Substitutions in an antibody Fv modelled against a Chloroflexota methylmalonyl-CoA epimerase

The starting design, an antibody Fv of 239 residues, sat with its CDR-H3 and CDR-L3 loops against a helix of methylmalonyl-CoA epimerase from Chloroflexota, while CDR-L1 reached onto the neighbouring strands. All structures and binding changes came from a prediction model's assessment of each interface, and none was measured.

Target sequence: MLIVGYGSVSSSQIKTRTGVWIPAFAGMTDLWQSTTSIGTLYNSKESAMTLSANPPVASDLVHHIGIAVASLDESIEFYRGLFGFKPGQIITREDIGVRGCFVPVGETNLELLEGTGPDSLITRHIEQRGEGLHHVCFEVEEIADKLKTLDELGINLIDKVPRTGLMGGDIGFLHPSAARGVLIELAQHSH

Starting design: VH: EVQLVESGGGLVQPGGSLRLSCAASGFTFSDYNMNWVRQAPGKGLEWVGEITKKPNDYTTHYAESVKGRFTISRDDSKNSLYLQMNSLKTEDTAVYYCARLPYPDYFADPEERRNDPWGQGTTVTVSS VL: DIVMTQTPLSLSVTPGQPASISCKSSQSLLGYGGLSALNWVLQKPGQSPQRLIYEASNRASGVPDRFSGSGSGTDFTLKISRVEAEDVGVYYCMQEGSRYTFGQGTKLEIK

Predicted complex (target, then binder):
Amino acid sequence: MLIVGYGSVSSSQIKTRTGVWIPAFAGMTDLWQSTTSIGTLYNSKESAMTLSANPPVASDLVHHIGIAVASLDESIEFYRGLFGFKPGQIITREDIGVRGCFVPVGETNLELLEGTGPDSLITRHIEQRGEGLHHVCFEVEEIADKLKTLDELGINLIDKVPRTGLMGGDIGFLHPSAARGVLIELAQHSH
Amino acid sequence: EVQLVESGGGLVQPGGSLRLSCAASGFTFSDYNMNWVRQAPGKGLEWVGEITKKPNDYTTHYAESVKGRFTISRDDSKNSLYLQMNSLKTEDTAVYYCARLPYPDYFADPEERRNDPWGQGTTVTVSS
Amino acid sequence: DIVMTQTPLSLSVTPGQPASISCKSSQSLLGYGGLSALNWVLQKPGQSPQRLIYEASNRASGVPDRFSGSGSGTDFTLKISRVEAEDVGVYYCMQEGSRYTFGQGTKLEIK
């Protein structure tokens, strides 16, 4: 037996010859029963999804993809003209500093977002990072309970309780540090 | 070791001018917006102004109290920030700090946000 | 301009006791995406200011866990669970949503 990977074999031999050092130890008995089972356990590294059997936030719909734009009107005409999309109404939410428009694309939407002034956070974001993809939103049910569950699991949330989104639904954001660098929104639109 | 060191403070008469400098080290100065903050004797902190980094065209923004009298500039090749103060008033008497203030950016490296530096300050006294 | 109002302006605390400082903004500091654009800054006696808390609740490097920030929108709180002698100084809240504005400061002293 030339198994270097077994490097612990020498640990128990002395006492068994002069004493039953091993037999009374249940863990040692299990160790002797199967090397195949040991190999299986070693291949079971830390699961990438320790909660994969019961996901704390189930979703099957990307509600929208948020896009930060310098000019909402020009961006609307770009998507209408190049792709033939049919942009919805412009909505202004001064309380969060955003002027936005949903552009339906199949079962999801583009959400075009312009800041309402030079100090709006979308405007400041564009100053720092330019125009482009901003966030992804997943549709969920029971958003308040979902955010509470995520908070209890130690997930870094921007919103621990729901707030009102651009279209009036309940929303909450995960911090990008908890989502591999992606700003993820959860949303509940109706019911 | 991240450092900001101000210099150029001194005594000046009302209506006079001064130029403050801030030398930066220990970080890539050109990657950051830079700020001046002041503190009058026995008073709180007051933001003075900001200059943005090169990709944002070095735009400047000022508190209303100094607009038109103060000018912020930077020289990225020298890792230096400047404050030109003209038409000084007794109300401008303060310790002036060079600072890298936070910027609202979800995607910034959290470690960088933990270490935003302030300088030690330089004193400007405007008195007859 | 966004006005930041701190209460109390002065606080005298027995060592080991908790302290709480309130900061209110004249406008919401939430933007789309939920970024809480509020910071807490400490200026110890004879020293330059240093940041304690960013994004309303995140501790800066080297800040002890007895400091915690909370709140969103217009109402924010800094708490110190057990005040120590080294915690003396002036605490400022600072908004970063519309350039920058500081609160008036809260002077913390040990009794």
């Amino acid at each position: 037996m030339l198994i270097v990977g077994y490097g612990s074999v020498s640990s128990s031999q002395i006492k068994t010859r002069t004493g039953v050092w091993i037999p009374a130890f249940a863990g040692m008995t299990d160790l002797w029963q199967s090397t195949t089972s040991i190999g299986t356990l070693y291949n079971s590294k830390e699961s990438a999804m320790t909660l994969s059997a019961n996901p704390p936030v189930a979703s099957d719909l990307v509600h929208h993809i948020g896009i930060a734009v310098a000019s909402l009107d020009e961006s609307i005409e770009f998507y209408r003209g190049l792709f033939g999309f049919k942009p919805g109404q412009i909505i202004t939410r001064e309380d969060i500093g955003v002027r936005g428009c949903f552009v339906p694309v199949g079962e999801t939407n583009l959400e075009l977002l312009e800041g309402t002034g030079p100090d709006s956070l979308i405007t400041r974001h564009i100053e720092q990072r330019g125009e482009g993809l901003h966030h992804v939103c997943f549709e969920v049910e029971e958003i308040a309970d979902k955010l509470k569950t995520l908070d209890e699991l130690g997930i870094n949330l921007i919103d621990k309780v729901p707030r009102t989104g651009l279209m009036g639904g309940d929303i909450g954001f995960l911090h990008p540090s908890a989502a591999r660098g992606v700003l993820i929104e959860l949303a509940q639109h109706s019911h | 070791e991240v450092q900001l060191v101000e210099s150029g403070g001194g005594l000046v008469q009302p209506g006079g001018s001064l130029r403050l400098s801030c030398a930066a080290s220990g970080f890539t100065f050109s990657d950051y917006n830079m700020n001046w903050v002041r503190q009058a004797p026995g008073k709180g902190l007051e933001w003075v102004g900001e200059i943005t980094k090169k990709p944002n065209d070095y735009t400047t923004h000022y508190a209303e109290s100094v607009k038109g009298r103060f000018t912020i500039s930077r020289d990225d090749s020298k890792n230096s920030l400047y404050l030109q103060m003209n038409s000084l008033k007794t109300e401008d008497t303060a310790v002036y700090y060079c600072a890298r203030l936070p910027y609202p950016d979800y995607f910034a490296d959290p470690e960088e946000r933990r270490n935003d530096p302030w300088g030690q300050g330089t004193t400007v006294t405007v008195s007859s | 301009d966004i006005v930041m109002t701190q209460t109390p302006l002065s606080l005298s605390v027995t060592p080991g006791q908790p302290a709480s400082i309130s900061c209110k903004s004249s406008q919401s500091l939430l933007g789309y995406g939920g970024l809480s654009a509020l910071n807490w800054v400490l200026q110890k006696p004879g020293q330059s200011p240093q940041r304690l808390i960013y994004e309303a609740s995140n501790r800066a490097s080297g800040v002890p866990d007895r400091f915690s920030g909370s709140g969103s929108g217009t109402d924010f709180t800094l708490k110190i669970s057990r005040v120590e002698a080294e915690d003396v100084g002036v605490y400022y809240c600072m908004q970063e949503g519309s350039r920058y504005t500081f609160g008036q400061g809260t002077k913390l002293e040990i009794k």

Binder residues carry the prefix H: or L: for the heavy or light chain, and target residues carry none. Numbering is sequential along each chain and follows no antibody scheme.

Along the helix, H:Tyr103, H:Pro104, H:Asp105 and H:Phe107 met side chains from Leu121 to Arg129, and L:Arg99 paired with Glu127 and the nearby loop residue Asp119. H:Tyr106 lay on Ile158, Pro176 and Leu183. L:Tyr32 rested among residues including Val98, Leu113, Ile122 and Phe173. Each mutant was made from, and compared with, the best design up to that point, called the parent.

1. H:D109Q gave a better predicted binder and became the parent. Neither aspartate nor glutamine at this CDR-H3 position made a lasting contact with the target. Removing a negative charge may have affected the loop or its electrostatics, but the contacts did not explain the gain.

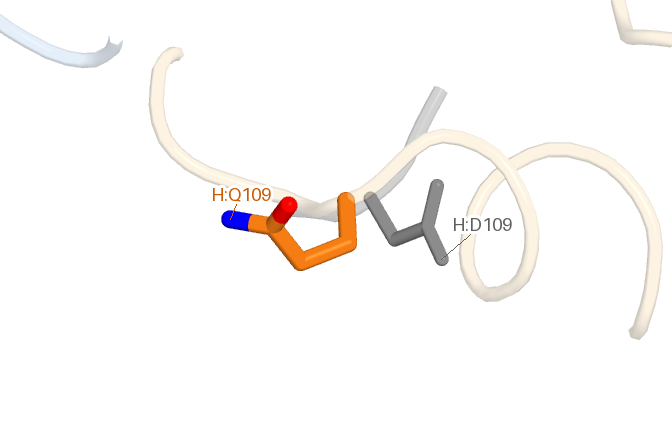
The H:D109Q site, with no target residue near enough to draw; close-ups show the old side chain in gray, the new one in orange and target residues in blue. Here and below, any dashes link polar atoms that lie close in one sampled model; only those that persist from model to model count as bonds in the text.

2. The L:Y32F/R99S mutant was expected to be a much weaker binder. In the parent, L:Tyr32 hydrogen-bonded to Glu111 and His135, and L:Arg99 formed salt bridges with Asp119 and Glu127. The substitutions removed both the hydroxyl and the positive charge, and the Fv could no longer be placed reliably. This mutant alone could not show which loss mattered.

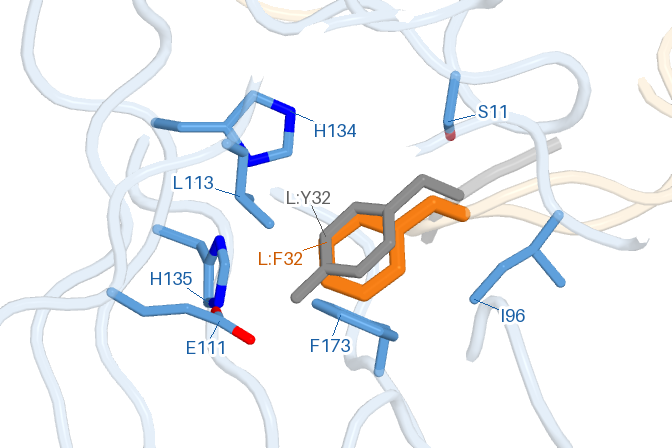
L:Y32F, shown with target residues including Glu111, Leu113, His134, His135 and Phe173.

3. L:R99L was predicted to be very harmful. Again no dependable binding mode emerged. Arginine had lain against the like-charged Arg124, yet its pairing with the surrounding acids apparently outweighed that repulsion. Leucine offers a carboxylate neither charge nor hydrogen bonds, which probably made it a poor match for this polar patch.

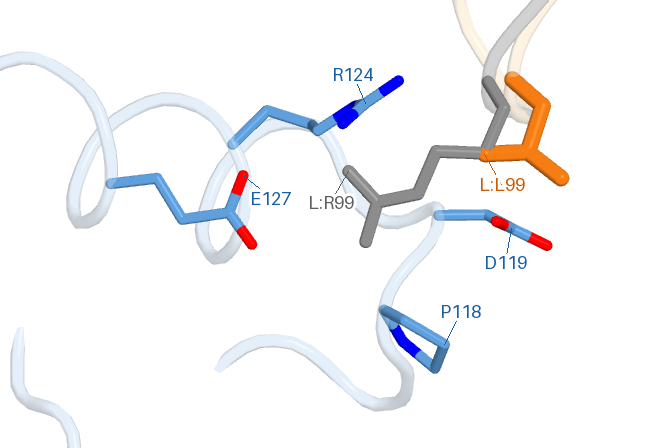
L:R99L, shown with Pro118, Asp119, Arg124 and Glu127 of the target.

4. H:A108S yielded a poorer predicted binder. Alanine and serine both only grazed Arg129, and the adjacent H:Phe107 gained packing against that residue. Nothing in these contacts accounted for the decline.

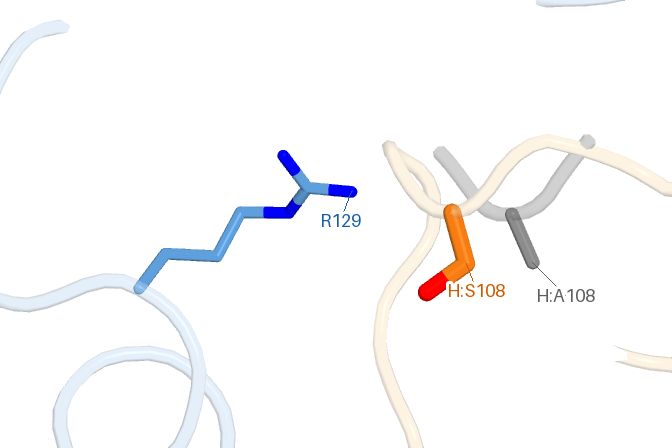
H:A108S beside the target's Arg129.

5. With L:E96F/R99N, the Fv was expected to be a weaker binder. The main-chain hydrogen bond from L:Glu96 to Arg124 disappeared, as did the salt bridges of L:Arg99, and both new residues merely brushed Arg124. H:Tyr103 gained a hydrogen bond to the backbone of Arg124. The result was consistent with a need for charge at L:99, although the phenylalanine may also have contributed.

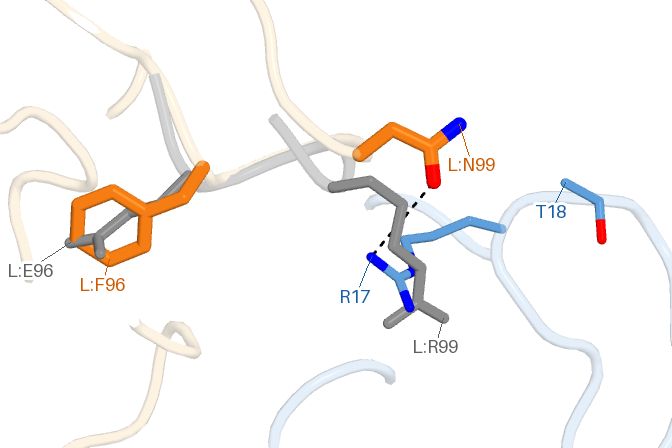
L:E96F/R99N, with the parent superposed on the mutant's pose and the target's Arg17 and Thr18 drawn.

6. H:Y103L/Y106F was predicted to be helpful, and both substitutions were carried forward. H:Leu103 kept the packing on Gln128 but gave up the tyrosine's hydrogen bond to Glu127. H:Phe106 retained Pro176 and Leu183 and added Ile158 and His175. Elsewhere, H:Phe107 gained packing on Arg129, and L:Leu30 on Ile96. A ring without a hydroxyl plausibly suited the largely apolar patch around Pro176, but neither substitution was tested alone.

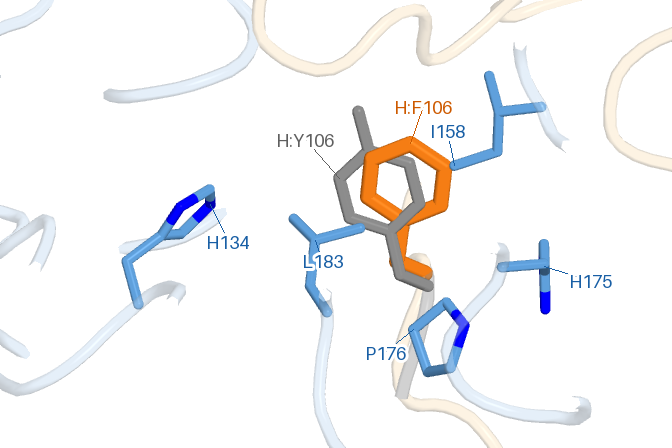
H:Y106F, shown with the target's His134, Ile158, His175, Pro176 and Leu183.

7. H:P104L/L:G33L produced a much poorer predicted binder. H:Pro104 had rested on Leu121 and Arg124, whereas leucine only skimmed Leu121. L:Leu33 packed against Phe173 and Leu183 and made a backbone hydrogen bond to Arg163, where glycine had made little contact. The Fv shifted, however, and despite some new contacts elsewhere, H:Phe106 lost Ile158, His175 and Leu183. Loss of the rigid proline, crowding by the new light-chain side chain, or both could have been responsible.

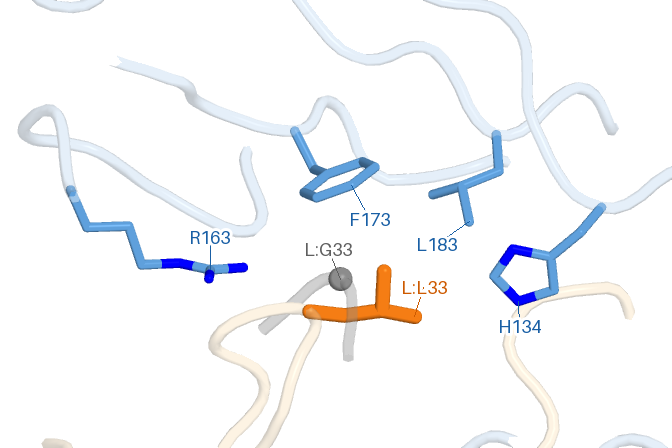
L:G33L, shown with the target's His134, Arg163, Phe173 and Leu183.

8. The L:E96N/G97M mutant was expected to be a much stronger binder and became the parent. L:Asn96 preserved the main-chain hydrogen bond to Arg124. Where glycine had scarcely reached the target, L:Met97 packed against Asp119 and Leu121 and bonded to Arg124 through its own backbone. L:Arg99 lost its bridge to Asp119 and its packing on Arg124 but still paired with Glu127. Filling the space beside Leu121 and removing a negative charge may both have helped, and their shares could not be separated.

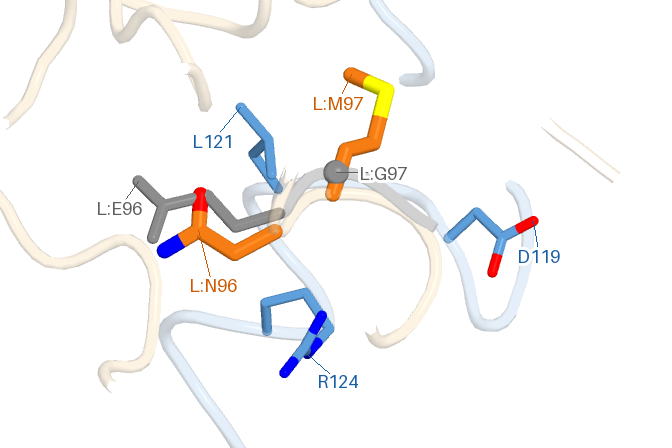
L:E96N/G97M, shown with Asp119, Leu121 and Arg124 of the target.

9. H:A108Y/L:G33I was predicted to be harmful. H:Tyr108 exchanged a marginal contact with Arg129 for one with Gly181. L:Ile33 lay on Ile158, Phe173 and Leu183, and its backbone and that of L:Tyr32 bonded to Arg163. Meanwhile H:Phe106 lost Ile158, His175 and Pro176 and picked up Leu121. As in mutant 7, a bulky residue at L:33 coincided with disturbed packing of H:Phe106, suggesting that the two competed for one surface.

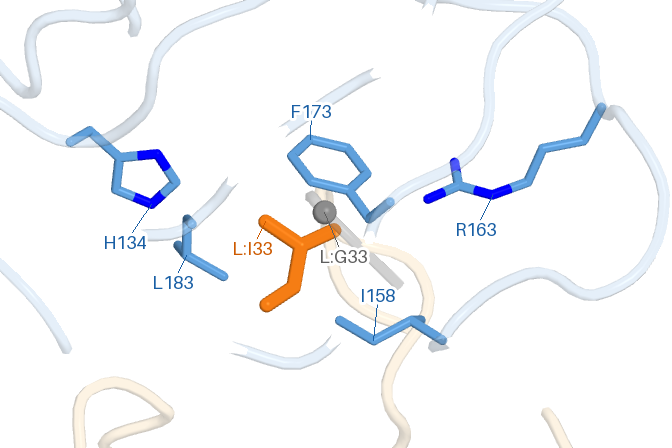
L:G33I, shown with the target's His134, Ile158, Arg163, Phe173 and Leu183.

10. H:E50I/L:G33N was a far poorer predicted binder. H:Glu50 had made only glancing contact with Arg124, as had L:Gly33 with Ile158, Arg163 and Phe173. The mutant's position on the target was uncertain, so its contacts offered no explanation, and neither substitution could be singled out.

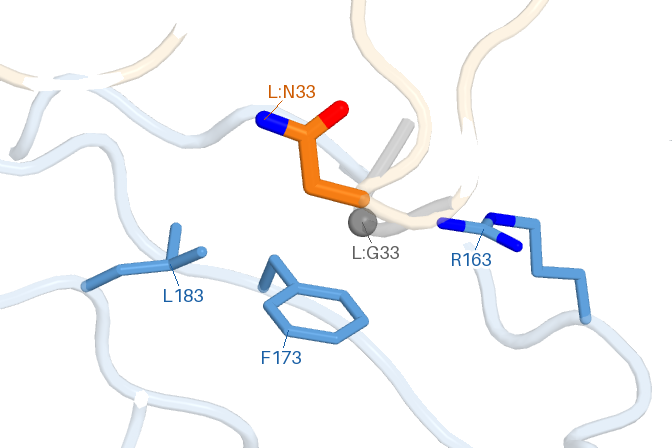
L:G33N, with the mutant superposed on the parent's pose and the target's Arg163, Phe173 and Leu183 drawn.

11. L:A37G was expected to make the Fv a much weaker binder. The alanine methyl group had packed against Leu121, and glycine made no persistent contact. L:Tyr32 also lost Ile122, His134 and Phe173 while gaining Ile96, and the return of the bridge between L:Arg99 and Asp119 did not compensate. The alanine probably both covered Leu121 and helped hold CDR-L1 in shape, which the more flexible glycine would do less well.

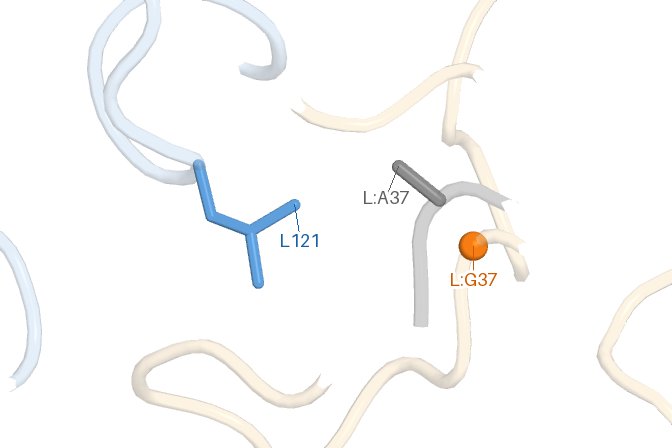
L:A37G beside the target's Leu121.

12. H:D105S/L:Y32H was predicted to be strongly harmful. Serine gave up the salt bridge from H:Asp105 to Arg129 and hardly engaged the helix. L:His32 packed against Ile96, Val98 and Leu113 but lacked the tyrosine's hydrogen bonds and its packing on Ile122, His134, His135 and Phe173. H:Phe107 also lost Pro176. Either the missing charge pair or the smaller, more polar ring could have caused the decline.

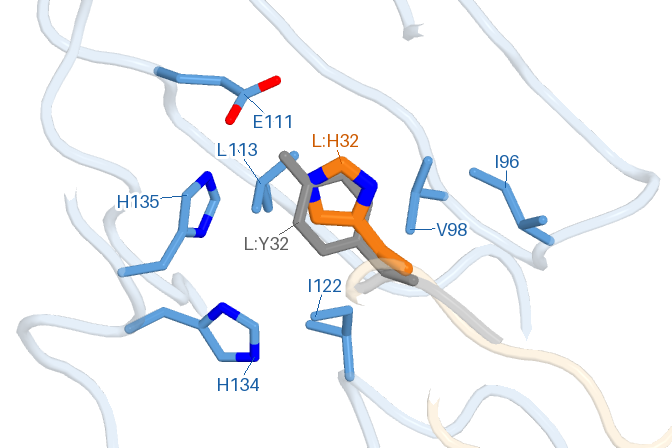
L:Y32H among the target's Ile96, Val98, Glu111, Leu113, Ile122, His134 and His135.

13. H:F106V/L:L35I gave a much poorer predicted binder. H:Val106 kept His175 and Pro176 but no longer reached Ile158 or Leu183. On Leu121, the packing of L:Leu35 dwindled to a light touch with isoleucine, and that of L:Ala37 was lost. L:Tyr32 gained contacts with Ile96 and Glu111 but lost its packing on His134 and its bond to His135. Both β-branched replacements appeared to fit less well, though their effects were not isolated.

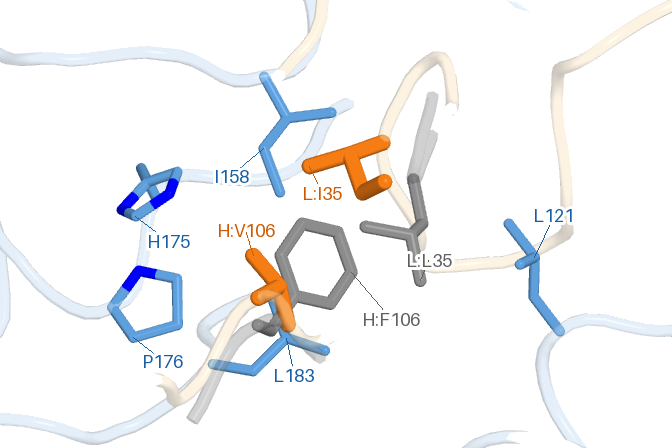
H:F106V/L:L35I, shown with the target's Leu121, Ile158, His175, Pro176 and Leu183.

14. The L:N58Y/M97L mutant was expected to be a weaker binder. L:Tyr58 kept the hydrogen bond to Asn156 and added packing on Asn156 and His175, while L:Leu97 reproduced the contacts of methionine. The substituted positions therefore did not explain the result. L:Ala37 lost its packing on Leu121, as in mutants 11 and 13, which may have contributed.

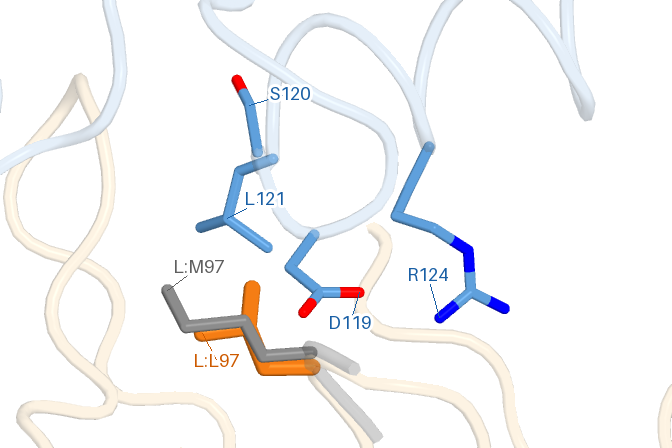
L:M97L, shown with Asp119, Ser120, Leu121 and Arg124 of the target.

15. H:P104N/D105Y was predicted to be highly harmful. It removed both the proline that lay on Leu121 and Arg124 and the aspartate that paired with Arg129, and no trustworthy complex was obtained. Together with mutants 7 and 12, this suggested that the two residues helped seat CDR-H3 on the helix, although neither was ever changed alone.

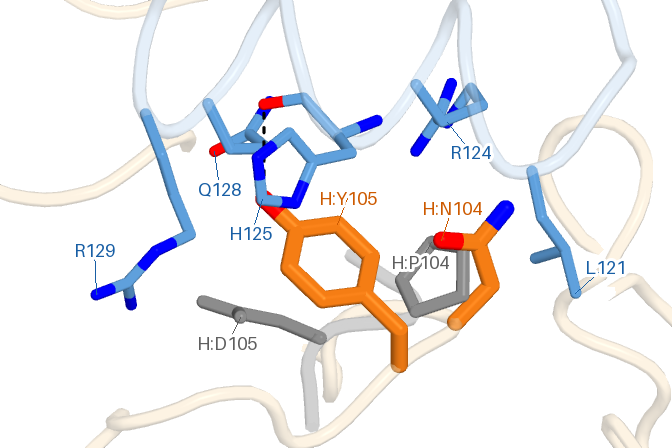
H:P104N/D105Y, shown with the target's Leu121, Arg124, His125, Gln128 and Arg129.

16. L:Y32F was predicted to be harmless, with essentially no change, and the parent was retained. Phenylalanine lost the hydrogen bonds to Glu111 and His135 but preserved all of the ring's packing. That packing therefore seemed to matter more than the hydroxyl. The result also pointed to L:R99S as the likely cause of the decline in mutant 2, albeit in a different parent.

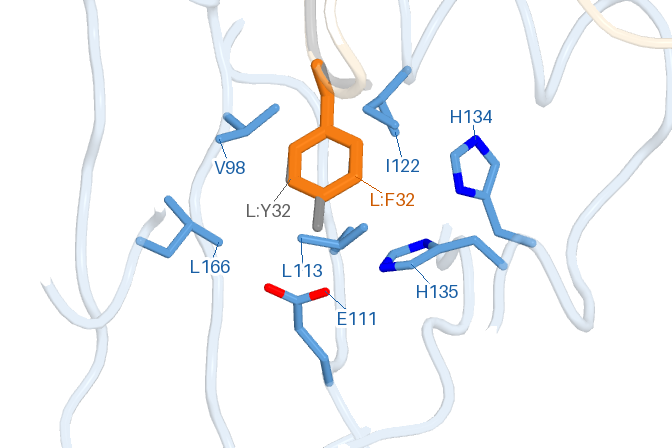
L:Y32F among the target's Val98, Glu111, Leu113, Ile122, His134, His135 and Leu166.

The best design overall was mutant 8, which carried H:Y103L/Y106F/D109Q and L:E96N/G97M. It was expected to be a much stronger binder than the starting design, and its interface was predicted with confidence.

Final design: VH: EVQLVESGGGLVQPGGSLRLSCAASGFTFSDYNMNWVRQAPGKGLEWVGEITKKPNDYTTHYAESVKGRFTISRDDSKNSLYLQMNSLKTEDTAVYYCARLPLPDFFAQPEERRNDPWGQGTTVTVSS VL: DIVMTQTPLSLSVTPGQPASISCKSSQSLLGYGGLSALNWVLQKPGQSPQRLIYEASNRASGVPDRFSGSGSGTDFTLKISRVEAEDVGVYYCMQNMSRYTFGQGTKLEIK

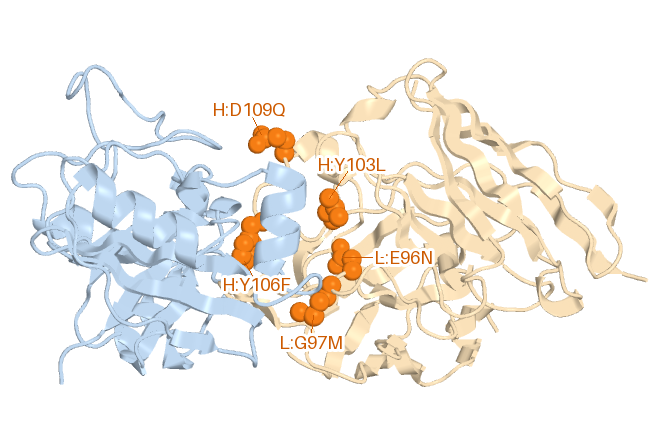
The whole final complex, with the target in pale blue, the binder in pale orange and the side chains that differ from the start as orange spheres.

Taken together, the predictions favored a binder that covered this target's apolar surfaces with closely fitting side chains. These were tyrosine or phenylalanine at L:32 against the strands, and phenylalanine at H:106, beside the unvaried H:Phe107, on Pro176 and Leu183. Leu121 was best enclosed by H:Pro104, L:Leu35, L:Ala37 and L:Met97, of which only the alanine was tested by itself. The charged residues of the helix were best met by opposite charges, with L:Arg99 facing Glu127 and H:Asp105 and H:Glu112 facing Arg129, while Arg124 took hydrogen bonds from the CDR-L3 backbone. Away from direct contact, glutamine was preferred to aspartate at H:109.

The predictions disfavored removing the charge at L:99 or the methyl group at L:37, and placing serine at H:108. On the less certain evidence of paired substitutions, they also disfavored smaller side chains at L:32 and H:106 and replacement of H:Pro104, H:Asp105 or L:Gly33. Mutants that added contacts while disturbing the packing of H:Phe106 or L:Ala37 were consistently poorer predicted binders.